The target was a phage tail assembly protein from Aestuariivirga sp., or possibly one domain of it. Its binding site comprised an N-terminal strand, a neighbouring helical surface and the C-terminal tail.

Target sequence: MTDTARVKLVRPFRVEERMITEVTIRRPKVRDLRALEKVREPGVTELDQSIAMTATLCDLSTEAMDEMDAADFAAVSVVLGSFLPKAPA

The starting design was an 88-residue minibinder: SEELVYSAEGVIADMKRIAEEILDELDPNDPDGRIVKEFLEKEGMSKEKAVRKLEKNLPFVGVYHGPMKDPEMRALRALYRLVRRRRA

Backbone model:
Amino acid sequence: MTDTARVKLVRPFRVEERMITEVTIRRPKVRDLRALEKVREPGVTELDQSIAMTATLCDLSTEAMDEMDAADFAAVSVVLGSFLPKAPA
Amino acid sequence: SEELVYSAEGVIADMKRIAEEILDELDPNDPDGRIVKEFLEKEGMSKEKAVRKLEKNLPFVGVYHGPMKDPEMRALRALYRLVRRRRA
């Protein structure tokens, strides 16, 4: 059973004194999906929710996510999405 | 537990290749295919532009499962759903 996936970044980034060259994505639990629903409030964009989910599953702070290259974030999202149920129509 | 290892560059390249293949032969019997086709025709959006927009919006359409009001985002999510089914 696949519990994690690793994504090697095109553009490593620094968090404090560490260089992040890859991210490890864990398979989400129901509590993670529920946390995404709790963030759905006025002023919180759908992108903000996606960032919050990704940060949680990659064990990164949202501040760290702010430093990730957008194209790398897109790739991480594809892999993360493979762990999620299919999106509704 | 097994661990899968990806390169970010490879992930995006593979997604784009599959999206291009799907857009070349959209299935008229697939509801997602119809959504994509109707949107692209209505907007006059090229296949190439659709793939670029999909790539740009993957953090949203690939992760977010809530209501989607924007017709463009609905079409991109439909396209991504087709990509996922092809890869499965």

All structures and outcomes described here were predicted by a model, and none was measured in the laboratory.

The binder's first strand paired with the target's strand, with binder L4, Y6 and A8 making backbone hydrogen bonds along target T4, R6 and K8. Binder V11, I12, L58 and P59 covered the nonpolar patch from target F73 to V79, while binder F60, V63 and Y64 lay along the helix bearing target E46 and S50. Binder H65, R77, R81 and R84 met the tail. Each variant was compared with its parent, the best design up to that point.

The replacements E2K and Y64F were predicted to be tolerated, with no real change, and the parent was kept. Binder position 2 moved its backbone hydrogen bond from target M1 to D3, and such a bond needs no particular side chain. Binder F64 rested on target E46 as the tyrosine had, suggesting that the hydroxyl mattered little here.

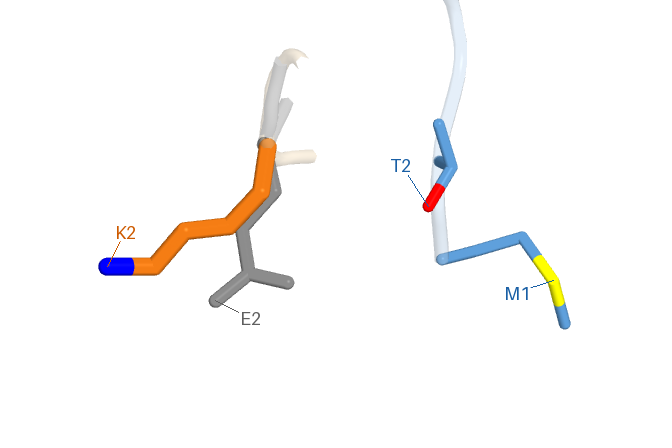
E2K is shown beside target M1 and T2, with the old side chain gray, the new one orange and target residues blue. The close-ups each come from a single predicted structure, whose polar contacts are dashed; the description keeps to bonds found in a majority of the models.

With A8L and Y64Q, predicted binding was much weaker. In the parent, binder A8 bonded to the backbone of target K8 and binder Y64 lay against target E46. The variant could not be placed reliably on the target, so there were no new contacts to explain the loss. One possibility is that leucine crowded the end of the paired strands.

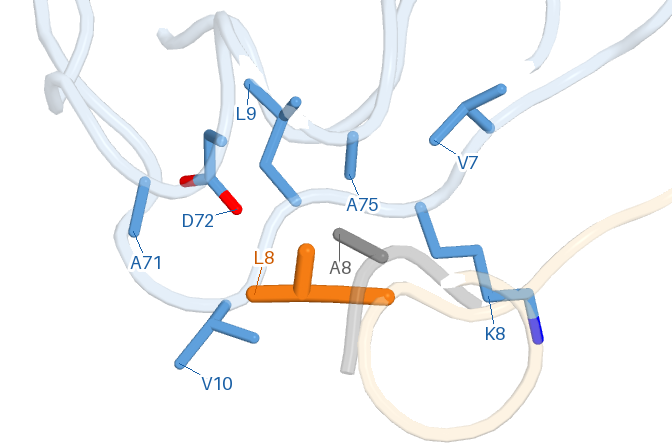
A8L is shown among target K8, V10, A71, D72 and A75.

The single replacement F60R made the modelled interaction much stronger. Phenylalanine had simply leaned on the acidic target E46, whereas arginine formed a salt bridge with it and also packed against target L47. Binder Y64 gained contact with target Q49. Arginine probably suited this spot because it carries a positive charge at the end of a chain that can lie on nonpolar surface. This variant became the parent.

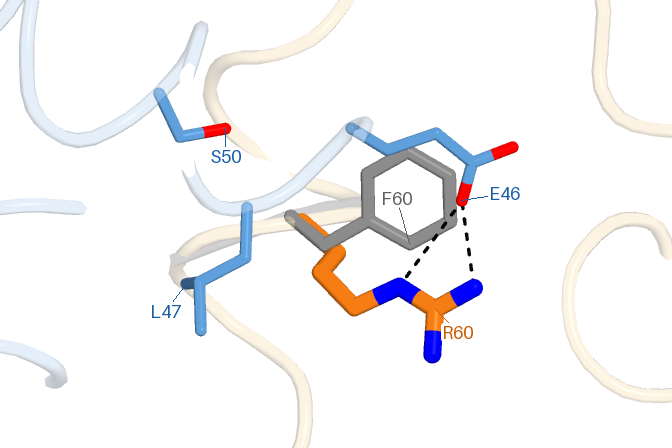
F60R is shown with target E46, L47 and S50.

Together, E3N and Y80S were expected to reduce affinity. Binder E3 had formed a salt bridge with target R6, but the neutral asparagine only grazed target T4. Serine gave up the light contact of binder Y80 with target V78, G81 and S82, and binder R60 slipped off target L47. The missing charge pair was a plausible cause, although neither replacement was examined alone.

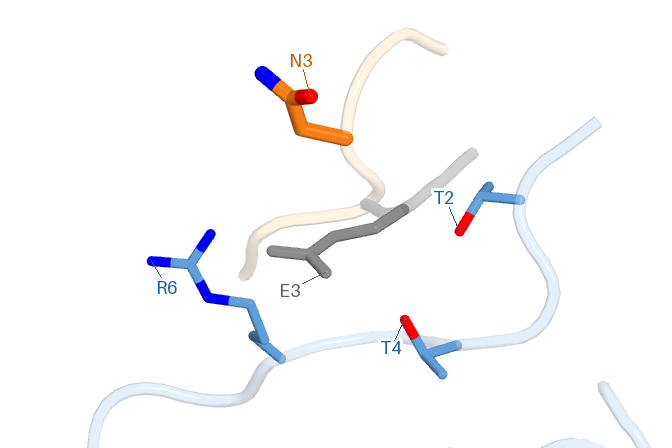
E3N appears beside target T2, T4 and R6.

L4E left predicted binding about the same and was not adopted at this stage. Like leucine, the glutamate packed against target T2 and kept the backbone bonds to target T4 and R6. It also added a hydrogen bond to target T2. The position apparently worked mainly through its backbone and did not require a hydrophobic side chain.

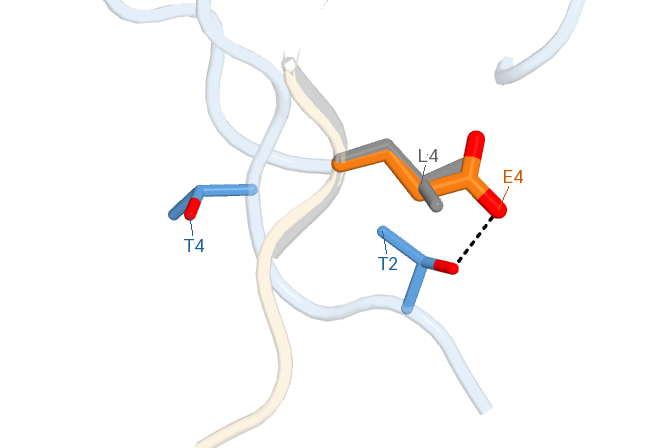
L4E is drawn with target T2 and T4.

A variant carrying Y6R and A8V was far less likely to bind, by the model. Arginine preserved the backbone pairing and the contact with target V79, but lost the tyrosine's packing on target A5. Valine pressed against target V10, D72 and A75, and alanine's backbone bond to target K8 disappeared, as did the bond from binder L4 to target T4. Added bulk at position 8 may have loosened the strand pairing, though loss of the aromatic ring could also have contributed.

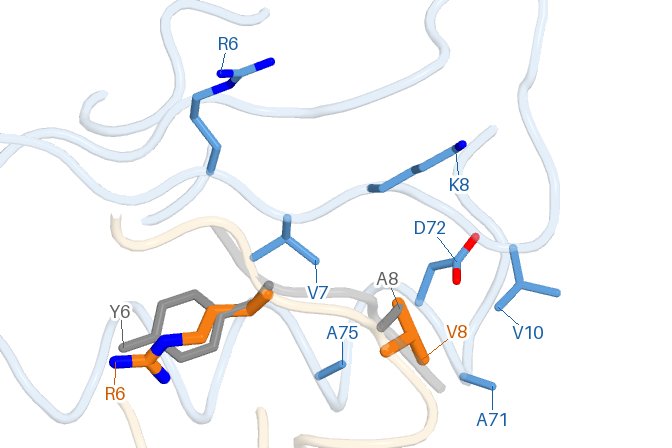
Y6R and A8V are shown near target R6, K8, V10, D72 and A75.

The combination of E3D, Y64R, P67N and R84K was predicted to be damaging. The aspartate kept the salt bridge to target R6, and binder position 67 stayed at the fringe of the interface. Binder R64, however, lost the tyrosine's contacts with target E46 and Q49. Binder R84 had bonded to the backbone of target G81, L84 and P85, whereas lysine reached only G81. Arginine's broad guanidinium group can span neighbouring carbonyls more readily than lysine's amine, which may explain part of the decline.

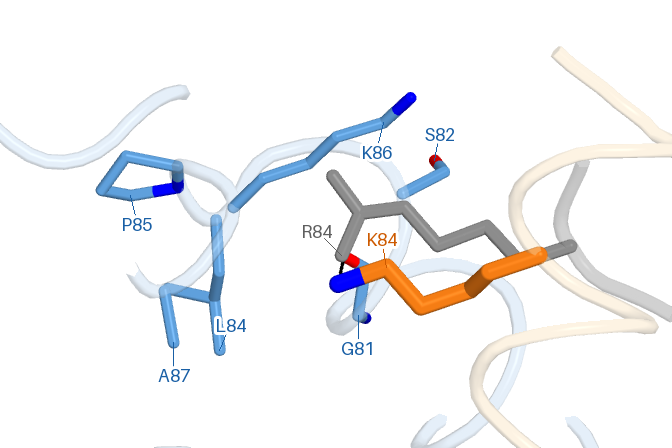
R84K appears with target G81, L84, P85 and K86.

The modelled interaction also got weaker with Y64T and R84A. Threonine still touched target E46 but no longer reached target Q49. Alanine, having no side-chain donor, gave up the bonds to the backbone of target G81, L84 and P85, and binder R77 lost its hold on target P88. Shorter side chains seemed to serve less well, but the two effects could not be separated.

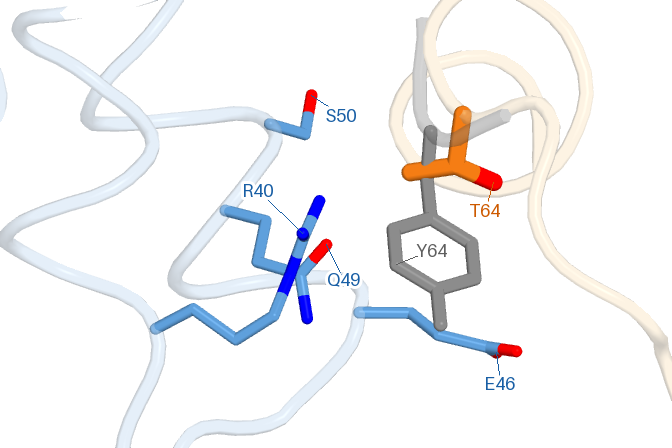
Y64T is shown with target R40, E46, Q49 and S50.

Pairing L4E with R81N was predicted to be advantageous, and both replacements were carried forward. Binder R81 had placed its positive charge close to target K86. Asparagine removed that charge while keeping the packing on K86 and the hydrogen bond to the backbone of target A87, and binder D32 now formed a salt bridge with the same lysine. Because L4E preserved its strand contacts and had been neutral alone, the gain probably came from the better charge balance around position 81.

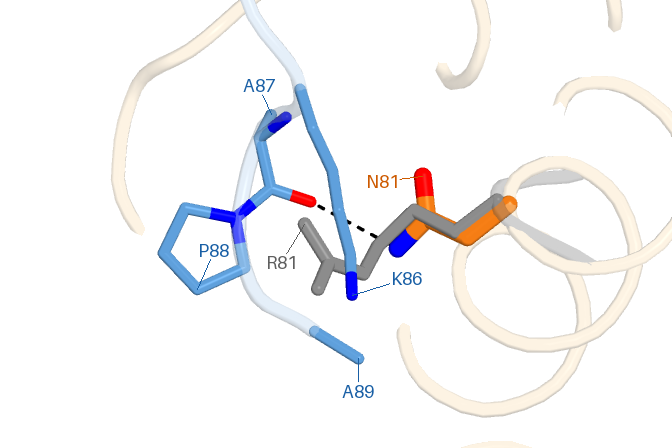
R81N is drawn beside target K86, A87, P88 and A89.

E3L, P59T, V63T and R77M together made predicted binding much weaker. Leucine could not form the salt bridge to target R6, and methionine lost the hydrogen bond to the backbone of target P88. Binder T59 no longer touched target S77, while binder T63 gained a hydrogen bond to target S50 but lost contact with target L80. With strand, helices and tail all affected, no single replacement could be blamed.

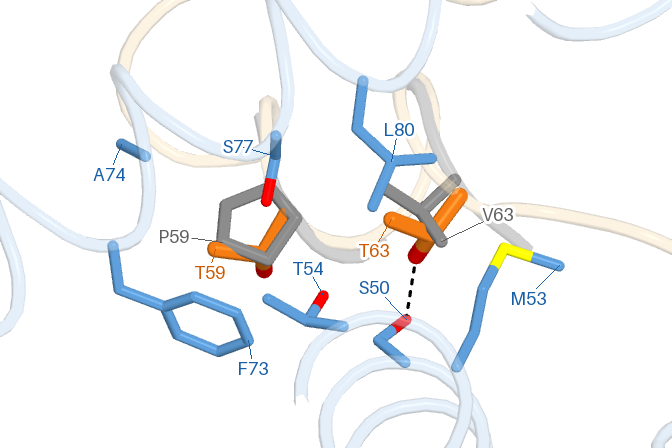
V63T and P59T are shown with target S50, M53, F73, A74, S77 and L80.

The variant with Y64F and N81E was less likely to bind, according to the model. Phenylalanine kept the packing on target E46 and Q49, although the backbone hydrogen bond from position 64 to target S50 was lost. Glutamate made the same contacts as asparagine, with no salt bridge to target K86 despite its opposite charge. Binder R77 and R84 lost contacts with target A89 and P85, respectively, so small shifts across the interface may have been responsible.

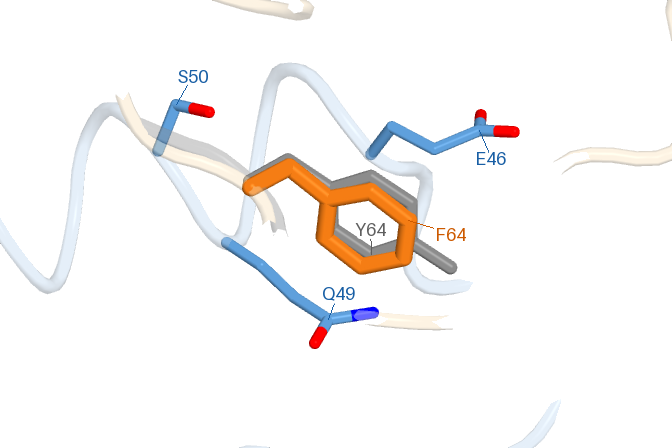
Y64F appears next to target E46, Q49 and S50.

Introducing E3Q, I12W, L58W and V63H was expected to reduce affinity sharply. Glutamine stayed against target R6 but without the salt bridge. Binder I12 and L58 had both covered target A74, and neither tryptophan did so, lying instead on target V78. Histidine found hydrogen bonds to target S50 and S77 but left target M53. The larger side chains probably fitted this helical surface less closely than the aliphatic ones had.

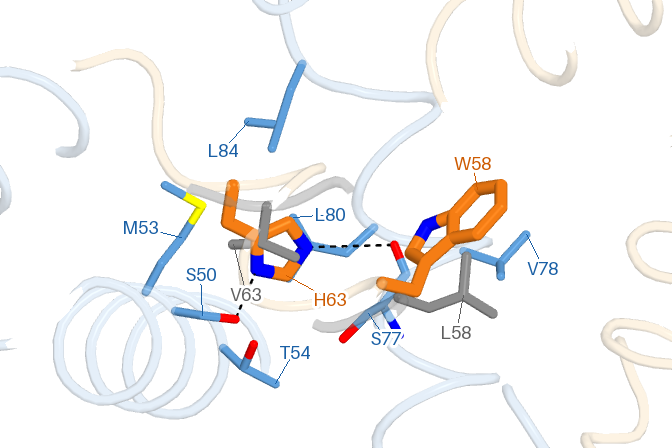
V63H and L58W are drawn among target S50, M53, S77, V78, L80 and L84.

E4M with A8W was predicted to be severely damaging. Methionine retained the backbone bond to target R6 but not that to target T4. Tryptophan made new contacts with target V10, A71 and A75, while the backbone bond to target K8 vanished. As in the variant containing A8V, extra packing at binder position 8 came with poorer strand pairing, which suggested that there was room only for a small residue.

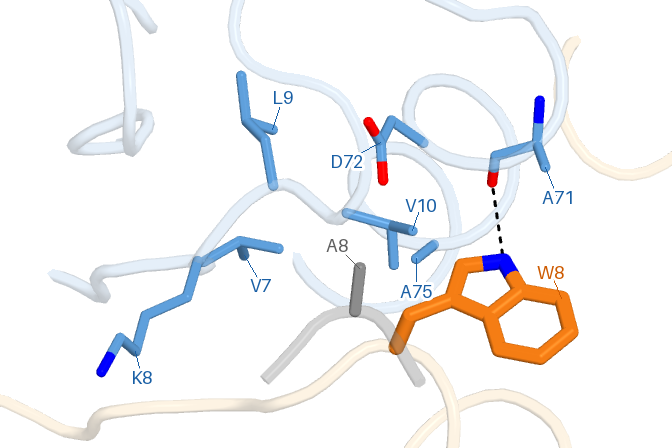
A8W is shown with target K8, V10, A71, D72 and A75.

The model judged a variant bearing A8Y, M15V, R60Y and R77L far less likely to bind. It gave no dependable arrangement of the complex, so only the parent's contacts offered clues. There, binder A8 and R77 bonded to the backbone of target K8 and P88, respectively, while binder M15 and, by this stage, R60 only brushed the target. Crowding at position 8 and loss of the donor at position 77 were both plausible causes.

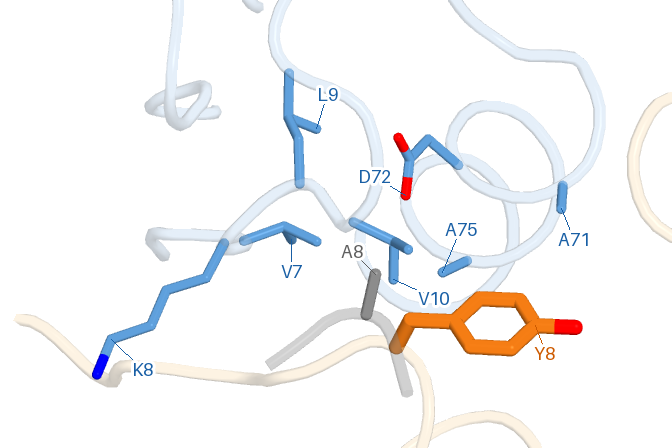
A8Y appears among target K8, V10, A71, D72 and A75.

When E4I was combined with R77V, the modelled interaction got much weaker. Isoleucine lost the packing on target T2 and the backbone bond to target T4, and binder E3 also let go of T4. Valine still touched target A87 and A89 but could not reproduce arginine's hydrogen bond to the backbone of target P88. Nonpolar contact alone may have been too little to hold the tail, although the frayed strand could have mattered as much.

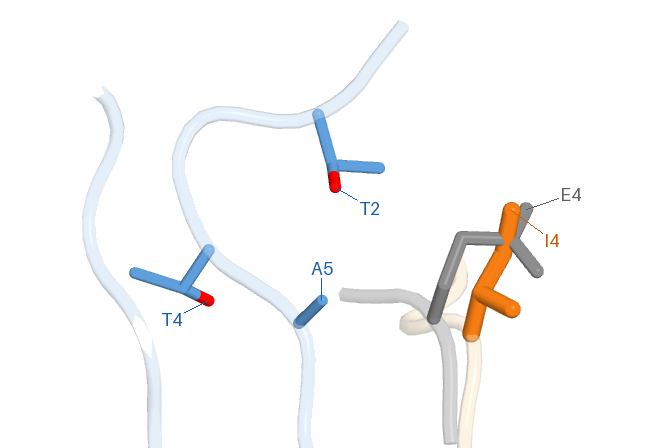
E4I is drawn with target T2, T4 and A5.

Predicted binding was far weaker after L58R and R77E. Binder L58 had rested on target A74 and V78, whereas arginine left V78 and reached to target L47, S50 and F73. The adjacent binder P59 lost its own contacts with S50 and F73, as though displaced. At position 77, glutamate made no lasting contact with the tail, consistent with a carboxylate being unable to donate a hydrogen bond to a backbone carbonyl.

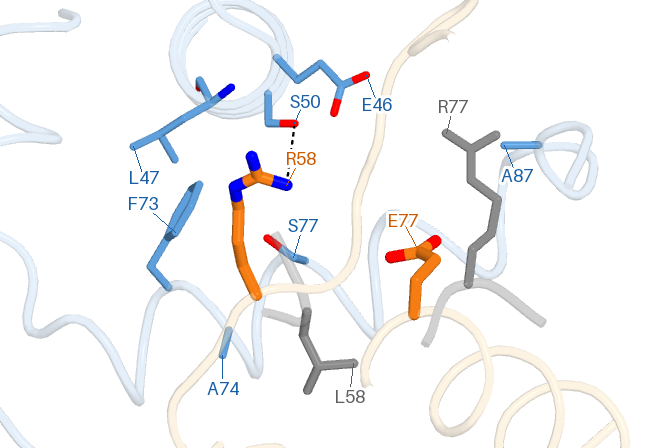
L58R and R77E are shown with target L47, S50, F73, A74 and A87.

The set E55I, R60K, H65Q and A88Q was expected to enhance affinity, and all four passed into the new parent. Lysine packed against target E46 and L47, which the parent's arginine had only skimmed, and kept a positive charge near the acid. Binder Q65 retained contact with target L84 but gave up the histidine's contacts with target P85 and A87. Binder position 55 remained marginal, position 88 stayed free of the target, and binder M15 settled onto target V78. Closer packing may have helped, but the contacts did not single out a cause.

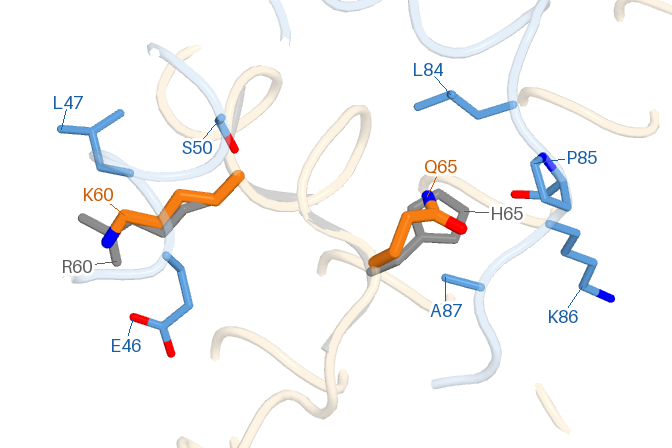
H65Q and R60K appear with target E46, L47, L84, P85 and A87.

E3Q, V5E, A8D and Q65W were together predicted to be highly damaging. The parent had a salt bridge from binder E3 to target R6, a glancing contact from binder V5 to the same arginine, the backbone bond at binder A8, and binder Q65 against target L84. No reliable complex emerged for comparison. The result was consistent with earlier variants that neutralised position 3 or enlarged position 8, without isolating either.

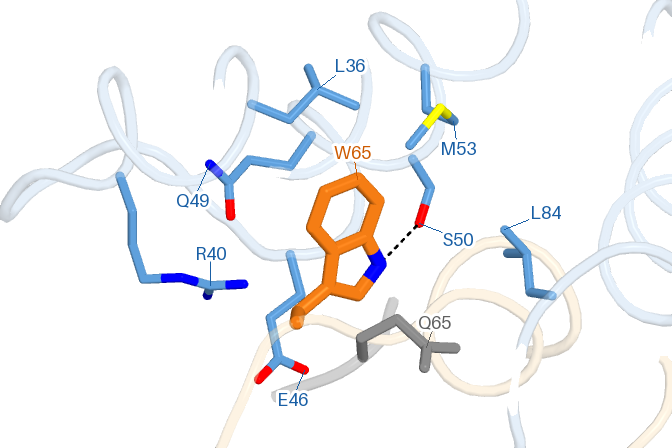
Q65W is shown near target R40, E46, Q49, M53 and L84.

With V63R and Y64K, the modelled interaction got weaker, and the parent was retained. Arginine formed hydrogen bonds with target S50, T54 and S77 but lost valine's packing on target M53. Lysine kept contact with target E46 while losing the tyrosine's contacts with target Q49 and S50, and binder Q65 came away from target L84. The new hydrogen bonds may not have repaid the cost of placing a charge on a partly nonpolar surface.

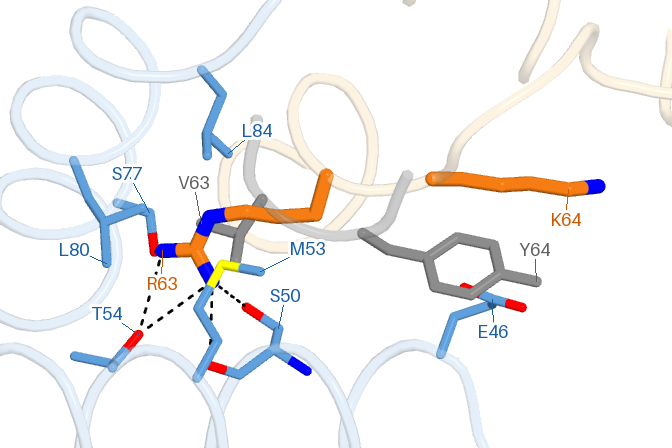
V63R and Y64K are drawn with target E46, S50, M53, T54, S77 and L80.

The best design overall carried L4E, E55I, F60K, H65Q, R81N and A88Q relative to the start, and its predicted binding was much stronger.

Final sequence: SEEEVYSAEGVIADMKRIAEEILDELDPNDPDGRIVKEFLEKEGMSKEKAVRKLIKNLPKVGVYQGPMKDPEMRALRALYNLVRRRRQ

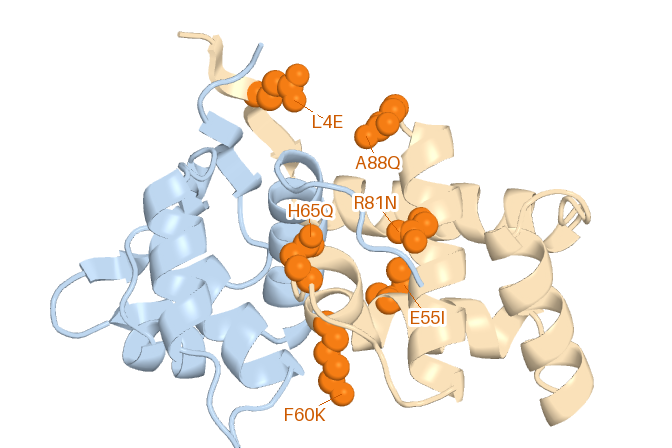
The whole final complex is shown with the target pale blue, the binder pale orange and the side chains that differ from the start as orange spheres.

The predictions favored a binder that held the target's strand, helices and tail together. Along the strand, they favored backbone pairing through binder positions 4, 6 and 8, with leucine or glutamate at 4, tyrosine at 6, alanine at 8, and an acidic residue at 3 facing target R6. On the helices, the best design kept nonpolar side chains of moderate size at binder V11, I12, L58, P59 and V63, with an aromatic ring at 64. A long, positive side chain at binder position 60, beside target E46 and L47, had the most direct support, since F60R acted alone. At the tail, the model preferred binder R77 and R84 as donors to the target backbone, and a neutral asparagine at 81 beside target K86.

The features to avoid were inferred mostly from combined replacements and were therefore less certain. Every variant with a residue larger than alanine at binder position 8 had much weaker predicted binding, as did every variant that gave up binder R77. The predictions also disfavored removing the acid at position 3, replacing R84, setting a positive charge against target K86, and putting bulky or polar side chains into the binder's nonpolar contacts with the helices, even when these brought new hydrogen bonds.